# A Minibinder Against a Bacterial Sigma Factor: Reading an Interface Through Replacements

The target is the RNA polymerase sigma-70 factor from Chitinophagaceae.

Target sequence: MYFHEAQFNELFLSYKDKVYGFILLMVKDAVHAEELTQEVFLKLWLCRDTLQDVVNLQGYIFTIAKHKTLNHLRKVAYNEQLLKELSVHMKPVVNDVEETVIAKEYVQLLNDGLAQLSVQQRKIYEMSRQGGLTHDQIAAQLNISRNTVKNHLVKSLAFLRQYLLEHTTHASIILTFLLMA

Starting binder sequence: MDLSELKKIIKSAGSKEELIIALLELAVEPAYLDVETNDEPSEETKEFVETIYEQAALILKNQ

A model of the two together, with the target as the first chain:
């Protein structure tokens, strides 16, 4: 009666449109986005007794939404429905000349971002990305812990992602970084 | 998600479907980060999502 009914209705009204908008952005199909949104709130209702213990309620709600979205996208990737949805909503395809220009800008922006990393962060990034070394191999060569290597890589990649987001209007450069990373 | 792990998956992908799934997962993470702390994805994130979908369409058309 207490938290479970009135508080859940307030939570639903506060988040339903935000959750739907997030899912629709990714799924592109309103019928499936509505179904997935209902599944998110069904899960929240079923675990409502634990919601008052959640420190970051918004983060928790969107973690559920993220997982539901990813599961849906994996299912549709193995059938022709994904191609249909992409083709209906997409602008004209990028040509080879534009891809060459994007590659040049990518290299320039990546090098600029790498120059702003600390010496140790850059070295660890290059050993992992260009050298293909595992965290254990990097740790052994630099005489540092595996956790230190992991923490440096996480920070470096987060910085480079943010740097690219701030310094380019071409989202394909960001995609290139993530695919080449 | 560890970018090294994602890169290995993309490089070792045996099919276009596996590559497309990896691209779509890349799109979901920035959108999630925006809504975790804000009310909606930024315009930059929306553009990023559209670009990833364009790349996925290119992969599917080039079969």
């Amino acid at each position: 009666m207490y938290f479970h009914e009135a508080q859940f209705n307030e939570l639903f009204l506060s988040y339903k449109d935000k959750v739907y908008g997030f899912i629709l952005l990714m799924v592109k199909d309103a019928v499936h986005a509505e179904e997935l949104t209902q599944e998110v709130f069904l899960k929240l209702w079923l675990c409502r007794d634990t919601l008052q213990d959640v420190v970051n309620l918004q983060g928790y709600i969107f973690t559920i939404a993220k997982h539901k979205t990813l599961n849906h996208l994996r299912k549709v990737a193995y059938n022709e429905q994904l191609l249909k949805e992409l083709s209906v909503h997409m602008k004209p395809v990028v040509n080879d000349v534009e891809e060459t220009v994007i590659a040049k800008e990518y290299v320039q922006l990546l090098n600029d971002g790498l120059a702003q990393l600390s010496v140790q962060q850059r070295k660890i990034y290059e050993m992992s990305r260009q050298g293909g070394l595992t965290h254990d191999q990097i740790a052994a060569q630099l005489n540092i812990s595996r956790n230190t290597v992991k923490n440096h890589l996480v920070k470096s990649l987060a910085f480079l992602r943010q740097y690219l987001l701030e310094h380019t209007t071409h989202a394909s450069i960001i995609l290139t970084f993530l695919l080449m990373a | 998600m560890d970018l090294s792990e994602l890169k290995k998956i993309i490089k070792s992908a045996g099919s276009k479907e596996e590559l497309i799934i990896a691209l779509l997962e890349l799109a979901v993470e920035p959108a999630y980060l925006d809504v975790e702390t804000n009310d909606e994805p930024s315009e930059e994130t929306k553009e990023f999502v559209e670009t990833i979908y364009e790349q996925a369409a290119l992969i599917l058309k080039n079969q």

The structures and binding effects described here are all computed predictions; none has been measured.

## 1. Tyr32 to Glu, with Ile52 to Trp

Tyr32 to Glu together with Ile52 to Trp yields a binder predicted to grip the target far less firmly than the incumbent, here the starting design, which therefore stands. In the incumbent, Tyr32 lies on the binder's second helix against the target's Phe22, Phe62, Thr63 and Lys66, and hydrogen-bonds to Thr63. Ile52, on the third helix, only grazes the target's Leu175. For the candidate, the model finds no placement that can be trusted, so its new contacts cannot be read. A plausible reason is that a charged carboxylate is a poor substitute for an aromatic ring beside two phenylalanines, though the share owed to Trp52 remains unknown.

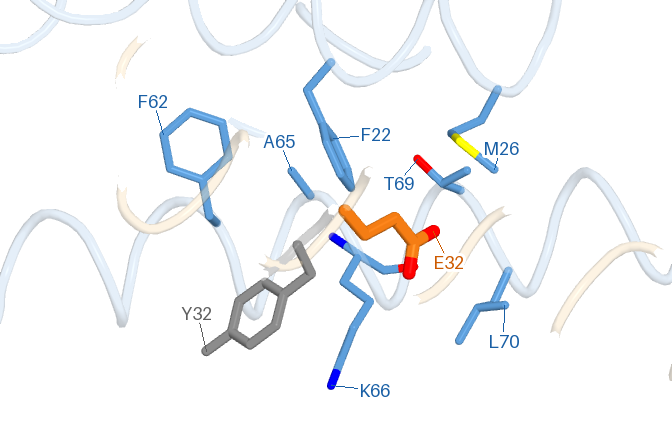
Close-up of Tyr32 to Glu, laid onto the earlier design's pose, with the old side chain in gray, the new one in orange and target residues including Phe22, Phe62 and Lys66 in blue. These views use one predicted model apiece and draw its polar contacts as dashes; the text follows the consensus of the predictions, so the two can differ.

## 2. Tyr32 to Phe, with Glu54 to Ser

For Tyr32 to Phe with Glu54 to Ser, the predicted binding outlook is positive: the candidate is expected to bind better than the incumbent and takes its place. Phe32 still lies against the target's Phe22, Phe62, Thr63 and Lys66, but the hydrogen bond to Thr63 is gone. On the third helix, Glu54 sits against the target's Met90, whereas Ser54 touches Pro92 instead. The ring's hydroxyl seems dispensable here, perhaps because the surroundings are largely apolar. Since the two replacements arrive together, the gain cannot be assigned to either one.

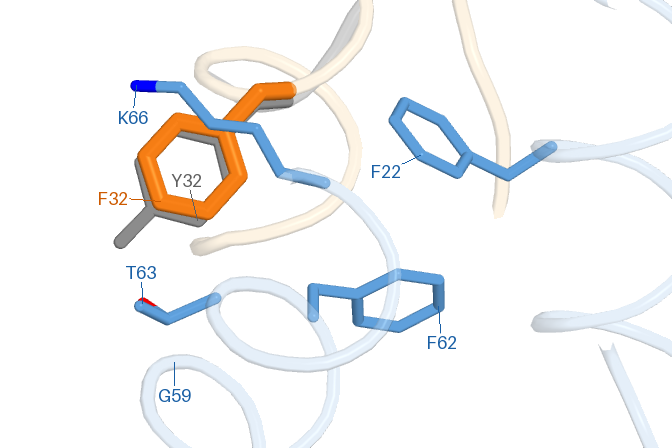
Close-up of Tyr32 to Phe, with the old binder laid onto the new pose, near the target's Phe22, Gly59, Phe62, Thr63 and Lys66.

## 3. Glu29 to Arg, with Ala31 to Tyr

Upon replacing Glu29 with Arg and Ala31 with Tyr, the complex is predicted to form far less readily, and neither change is kept. Both positions are on the second helix. In the incumbent, Glu29 forms a salt bridge with the target's Lys66, while the small Ala31 rests against the target's Phe22. The model offers no dependable pose for the candidate, so the fate of these contacts is unclear. One likely problem is charge: Arg29 would bring a positive group towards a lysine that previously had an acidic partner. The much larger side chain at position 31 may also contribute, and the trial cannot separate the two.

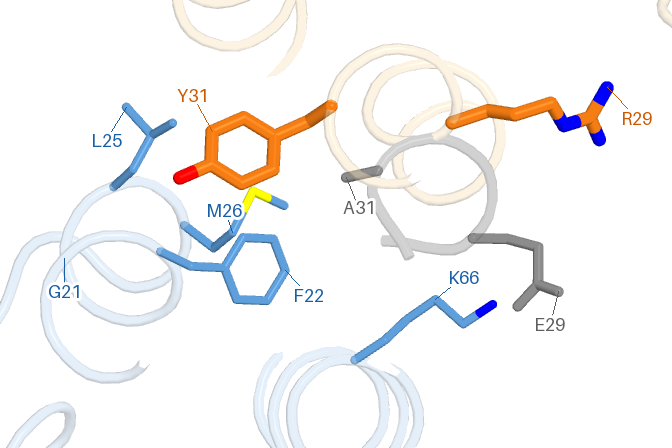
Close-up of Ala31 to Tyr and Glu29 to Arg, with the target's Gly21, Phe22, Leu25, Met26 and Lys66.

## 4. Lys16 to Pro, with Gln55 to Ala

Predicted affinity for the variant with Lys16 to Pro and Gln55 to Ala goes up, and the candidate becomes the incumbent. Lys16, on the second helix, has no lasting contact with the target, and neither does Pro16. The visible change is on the third helix, where Gln55 rests against the target's Ser172 and Ala55 moves to Leu175. A small apolar side chain may suit a leucine better than a polar amide does. That accounts for only part of the picture, because the contacts say nothing about what the proline contributes.

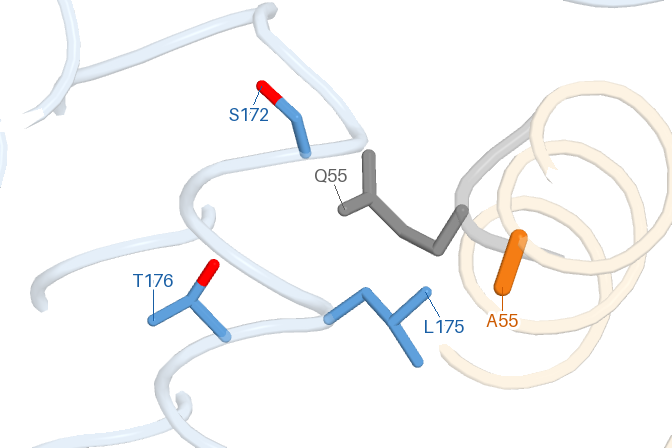
Close-up of Gln55 to Ala, with the target's Ser172, Leu175 and Thr176.

## 5. Val35 to Ile, with Thr51 to Ser

Looking at Val35 to Ile with Thr51 to Ser, the predicted binding verdict is strongly unfavorable, so the incumbent remains. Val35, near the end of the second helix, lies against the target's Phe22 and Phe62, and its backbone hydrogen-bonds to Gln58. Ile35 keeps both phenylalanines but loses that bond. The binder also shifts: the backbone bond from Asn38 to Gln58 disappears, Ile20 leaves the target's Leu83, and Ile21 leaves Tyr78. In return, Ser51, previously without a steady partner, meets Ser172, and Phe48 meets Ala171. The added bulk of isoleucine may disturb a close fit, although the serine change is not excluded as a cause.

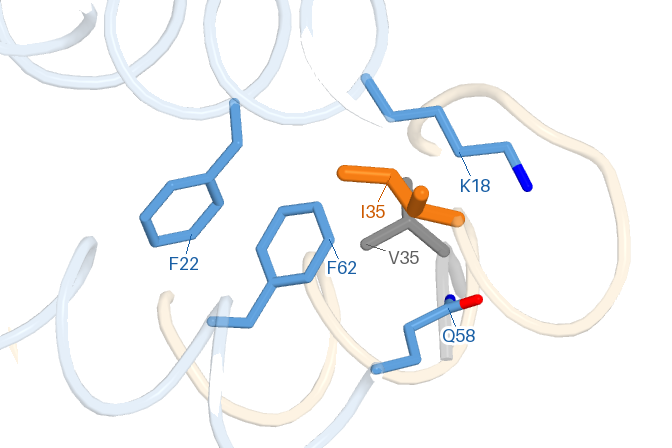
Close-up of Val35 to Ile, with the old binder laid onto the new pose, near the target's Lys18, Phe22, Gln58 and Phe62.

## 6. Ile21 to Val, with Ala57 to Gly

Ile21 to Val with Ala57 to Gly likely makes a much tighter binder than the incumbent, by prediction, and both replacements are carried forward. On the second helix, Ile21 touches the target's Arg74, Ala77 and Tyr78; Val21 keeps the first two and exchanges Tyr78 for Val76. On the third helix, Ala57 rests against Ser87, while Gly57 merely skims Met90. As the binder resettles, Glu17 reaches Ala77, Glu25 lies along Arg74 and Ala56 meets Met90, at the cost of Ile20's contact with Leu83. Trimming both side chains may allow this closer arrangement, but the pair is not resolved into separate effects.

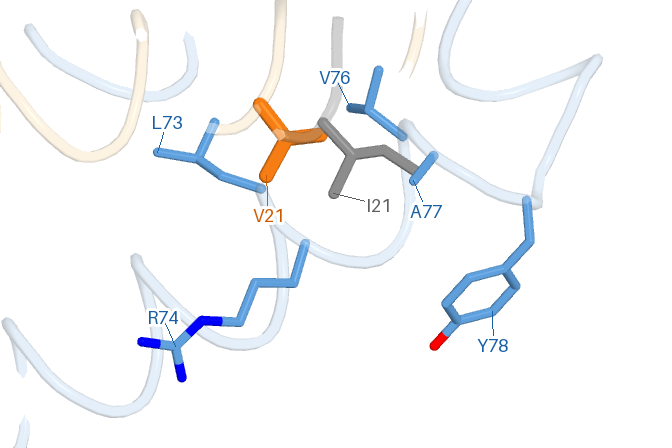
Close-up of Ile21 to Val, with the target's Leu73, Arg74, Val76, Ala77 and Tyr78.

## 7. Leu6 to Thr, with Asn38 to Asp

Leu6 to Thr with Asn38 to Asp yields a binder predicted to grip the target about as firmly as the incumbent, which is retained. Leu6, on the first helix, has no steady target contact, and Thr6 has none either. Asn38 hydrogen-bonds through its backbone to the target's Gln58, and Asp38 does the same. Because the backbone makes this bond, a change of side chain can plausibly leave it intact. The binder's pose moves somewhat, without a clear predicted benefit or penalty.

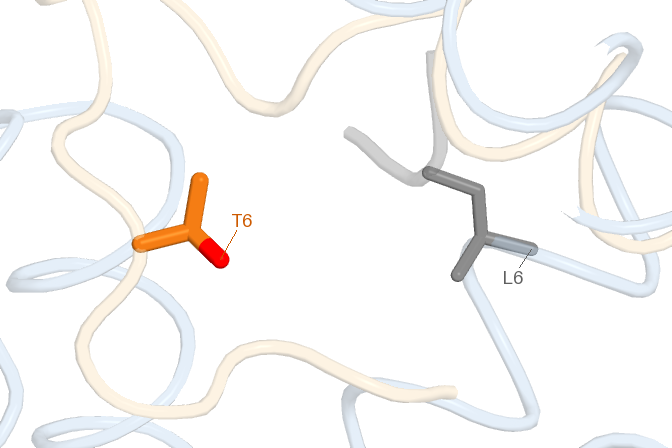
Close-up of Leu6 to Thr, with the old binder laid onto the new pose and no target residue close enough to be drawn.

## 8. Val28 to His, with Pro41 to Val

For Val28 to His with Pro41 to Val, the predicted binding outlook is strongly negative, and the incumbent stays. Val28, on the second helix, sits against the target's Met26, Lys66 and Leu70. His28 keeps Met26 and Leu70 but exchanges Lys66 for Thr69. In the loop, Val41 holds the same contact with Leu25 as Pro41 did. Elsewhere, Glu17 loses Ala77, Val21 loses Val76 and Glu25 no longer lies along Arg74, while Met1 gains Ala171 and Tyr53 gains Met26. Histidine's greater polarity may fit this mostly apolar patch less well, though Val41 could also play a part.

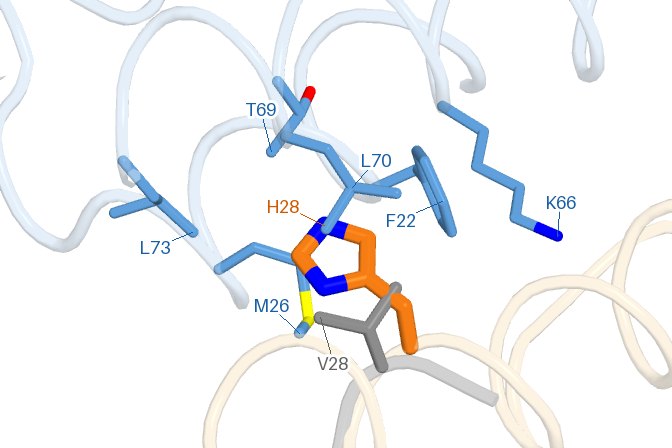
Close-up of Val28 to His, with target residues including Met26, Lys66, Thr69 and Leu70.

## 9. Leu6 to His, with Glu47 to Tyr

Upon replacing Leu6 with His and Glu47 with Tyr, the complex is predicted to form less readily, and the incumbent is unchanged. Position 6 again has no steady target contact before or after. Glu47, on the third helix, also starts without one, and Tyr47 gains only glancing touches to the target's Val93, Val94 and Glu98. Meanwhile Glu17 moves from Ala77 to Tyr78, Val21 exchanges Val76 for Tyr78, and Glu25 loses its packing on Arg74. A bulky aromatic ring with so little to rest on may not repay that rearrangement.

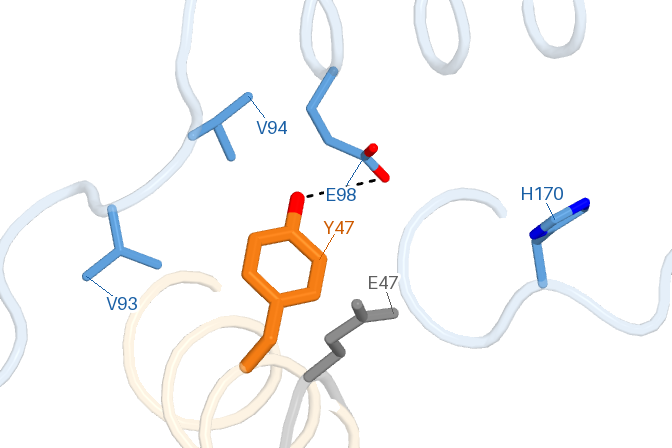
Close-up of Glu47 to Tyr, with the target's Val93, Val94, Glu98 and His170.

## 10. Leu26 to Ser, with Ala56 to Ile

Predicted affinity for the variant with Leu26 to Ser and Ala56 to Ile goes down sharply, and neither replacement is kept. On the second helix, Leu26 lies against the target's Phe177, a contact Ser26 does not retain. On the third, Ala56 rests on Met90, whereas Ile56 only brushes Leu83. The second helix also shifts: Glu17 exchanges Ala77 for Tyr78, Ile20 gains Ala77, and Val21 gives up Arg74 and Val76 for Tyr78. Losing an apolar side chain beside a phenylalanine is a likely cost, but the larger residue at 56 may matter as well.

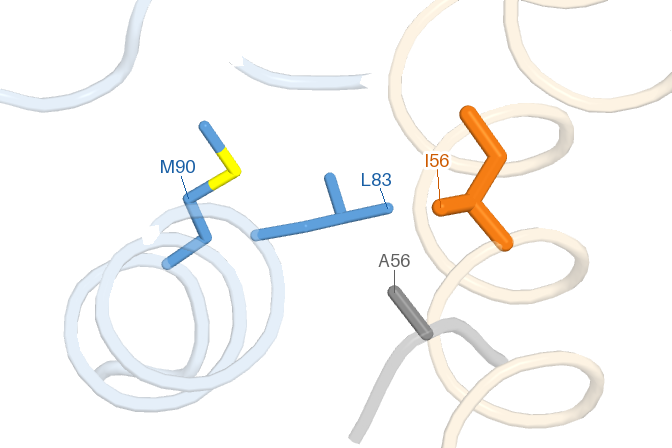
Close-up of Ala56 to Ile, with the target's Leu83 and Met90.

## 11. Leu24 to Ile, with Glu50 to Arg

Looking at Leu24 to Ile with Glu50 to Arg, the predicted binding verdict is strongly unfavorable, and the incumbent holds. Leu24, on the second helix, touches the target's Leu73, as does Ile24. The sharper change is on the third helix, where Glu50 forms a salt bridge with the target's Lys28 and Arg50 lies against Val93 instead. Val21 loses Val76, Glu25 loses its packing on Arg74, and Tyr53 exchanges His89 for Met26; Glu17 gains Tyr78 and Leu23 gains Leu175. Arginine cannot pair with a lysine of like charge, which probably contributes to the loss.

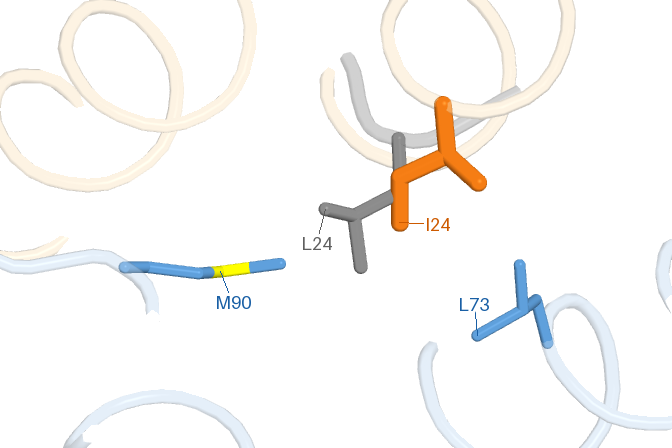
Close-up of Leu24 to Ile, with the target's Leu73 and Met90.

## 12. Glu29 to Asp, with Val35 to Leu

Glu29 to Asp with Val35 to Leu likely makes a much looser binder than the incumbent, by prediction, and is set aside. Glu29's salt bridge with the target's Lys66 fades to a slight touch from Asp29. Val35 gives up Phe22, Phe62 and the backbone bond to Gln58, leaving Leu35 with no steady partner. The backbone bond from Asn38 to Gln58 goes too, as do the contacts of Lys46 with Leu25 and Leu60 with Met90; Ala55 gains Leu175. Aspartate keeps the charge but is shorter, which may explain the weakened link to Lys66. How much of the decline belongs to each position is unresolved.

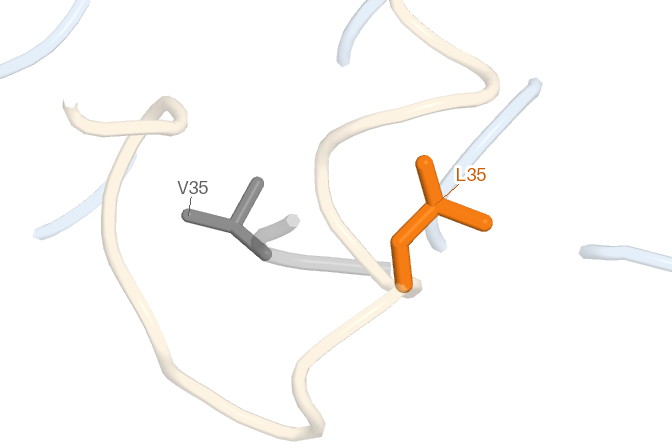
Close-up of Val35 to Leu, with the old binder laid onto the new pose and no target residue close enough to be drawn.

## 13. Phe48 to Lys, with Ala56 to Ser

Phe48 to Lys with Ala56 to Ser yields a binder predicted to grip the target far less firmly than the incumbent, which remains in place. Phe48, on the third helix, has no steady target contact, and Lys48 finds none. Ala56's contact with the target's Met90 thins to a graze from Ser56, perhaps because a hydroxyl is less at home beside methionine. On the second helix, Val21 loses Val76 and Ala77, and Glu25 loses its packing on Arg74, while Glu17 gains Tyr78 and Phe32 gains Ala65. In the loop, Pro41 gains Phe22. These shifts do not reveal which replacement drives the decline.

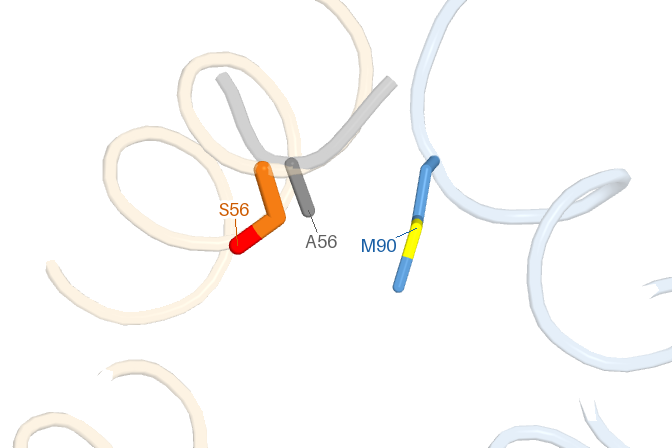
Close-up of Ala56 to Ser, with the target's Met90.

## 14. Glu25 to Asp, with Phe48 to Tyr

For Glu25 to Asp with Phe48 to Tyr, the predicted binding outlook is strongly negative, and both changes are dropped. Glu25, on the second helix, lies against the target's Leu70 and Arg74 and forms a salt bridge with Arg74. Asp25 keeps Leu70 and the salt bridge but no longer packs along the arginine, consistent with its shorter side chain. Position 48 lacks a steady target contact with either residue. Val21 exchanges Val76 and Ala77 for Tyr78, Ala31 loses Phe22, Glu17 gains Tyr78 and Phe32 gains Ala65. The contacts do not fully explain so large a predicted drop.

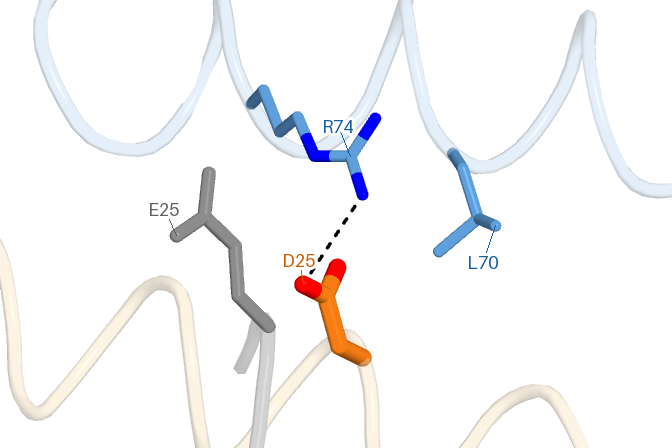
Close-up of Glu25 to Asp, with the target's Leu70 and Arg74.

## 15. Glu17 to Arg, with Asp39 to Gly

Upon replacing Glu17 with Arg and Asp39 with Gly, the complex is predicted to form more readily, and the candidate becomes the incumbent. Glu17, on the second helix, touches the target's Ala77. Arg17 keeps that contact, adds Glu80 and Leu83, and forms a salt bridge with Glu80. In the loop, Asp39 gives up its salt bridge with the target's Lys18, and Gly39 only skims Lys18, Gln58 and Phe62. Asn38's backbone bond to Gln58 is also lost. The new pairing of opposite charges at Glu80 may outweigh these losses, though the separate effect of Gly39 is untested.

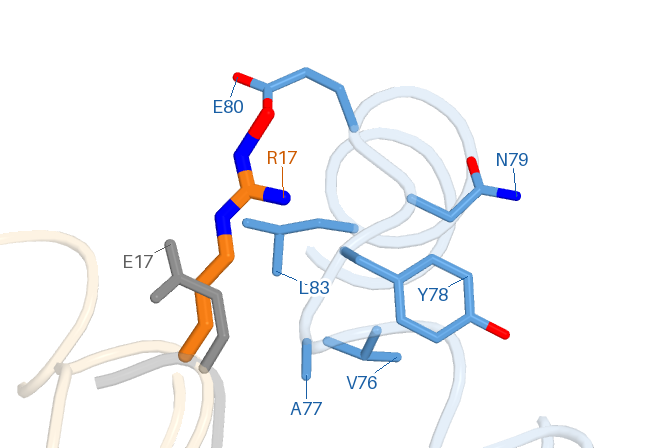
Close-up of Glu17 to Arg, with the old binder laid onto the new pose, near target residues including Ala77, Glu80 and Leu83.

## The final design and what the target favors

The last candidate is the overall best, and it is predicted to bind far better than the starting design.

Final binder sequence: MDLSELKKIIKSAGSPRELIVALLELAVEPAFLDVETNGEPSEETKEFVETIYSAAGLILKNQ

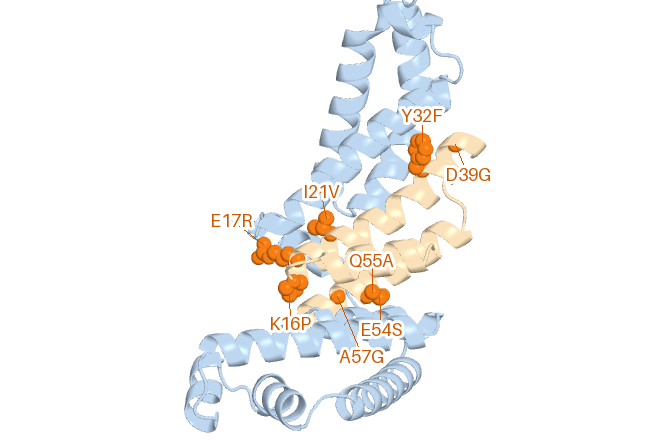
The whole final complex, with the target in pale blue, the binder in pale orange and the side chains that differ from the start shown as orange spheres.

The predictions favor a binder whose second helix offers compact apolar side chains flanked by well-placed charges. At position 32, an aromatic ring suits the target's Phe22 and Phe62; Phe serves without the hydroxyl, while Glu appears in a much poorer candidate. Val35 is best left alone, since both Ile and Leu accompany large predicted losses and the loss of its backbone bond to Gln58. Val28 and Ala31 also look well matched to their places, with His and Tyr respectively faring badly, each alongside another change.

Charge should complement the target. Glu25 faces Arg74, Glu29 faces Lys66, Glu50 faces Lys28 and Arg17 faces Glu80. Reversing the charge at 29 or 50, or shortening the acid at 25 or 29, coincides with a large predicted loss. Yet not every salt bridge is essential: the one from Asp39 to Lys18 disappears in the final design.

On the third helix, a small apolar residue is favored at position 56, beside Met90, where both Ile and Ser accompany steep declines. Tyr53 merits keeping for its side chain's hydrogen bond to the backbone of Met26, although no trial tests it. Lack of contact is not a license to change a residue, either: Phe48 has no steady target contact, yet both candidates that replace it fare far worse. As nearly every lesson comes from paired replacements, each is best treated as a lead to be tested one change at a time.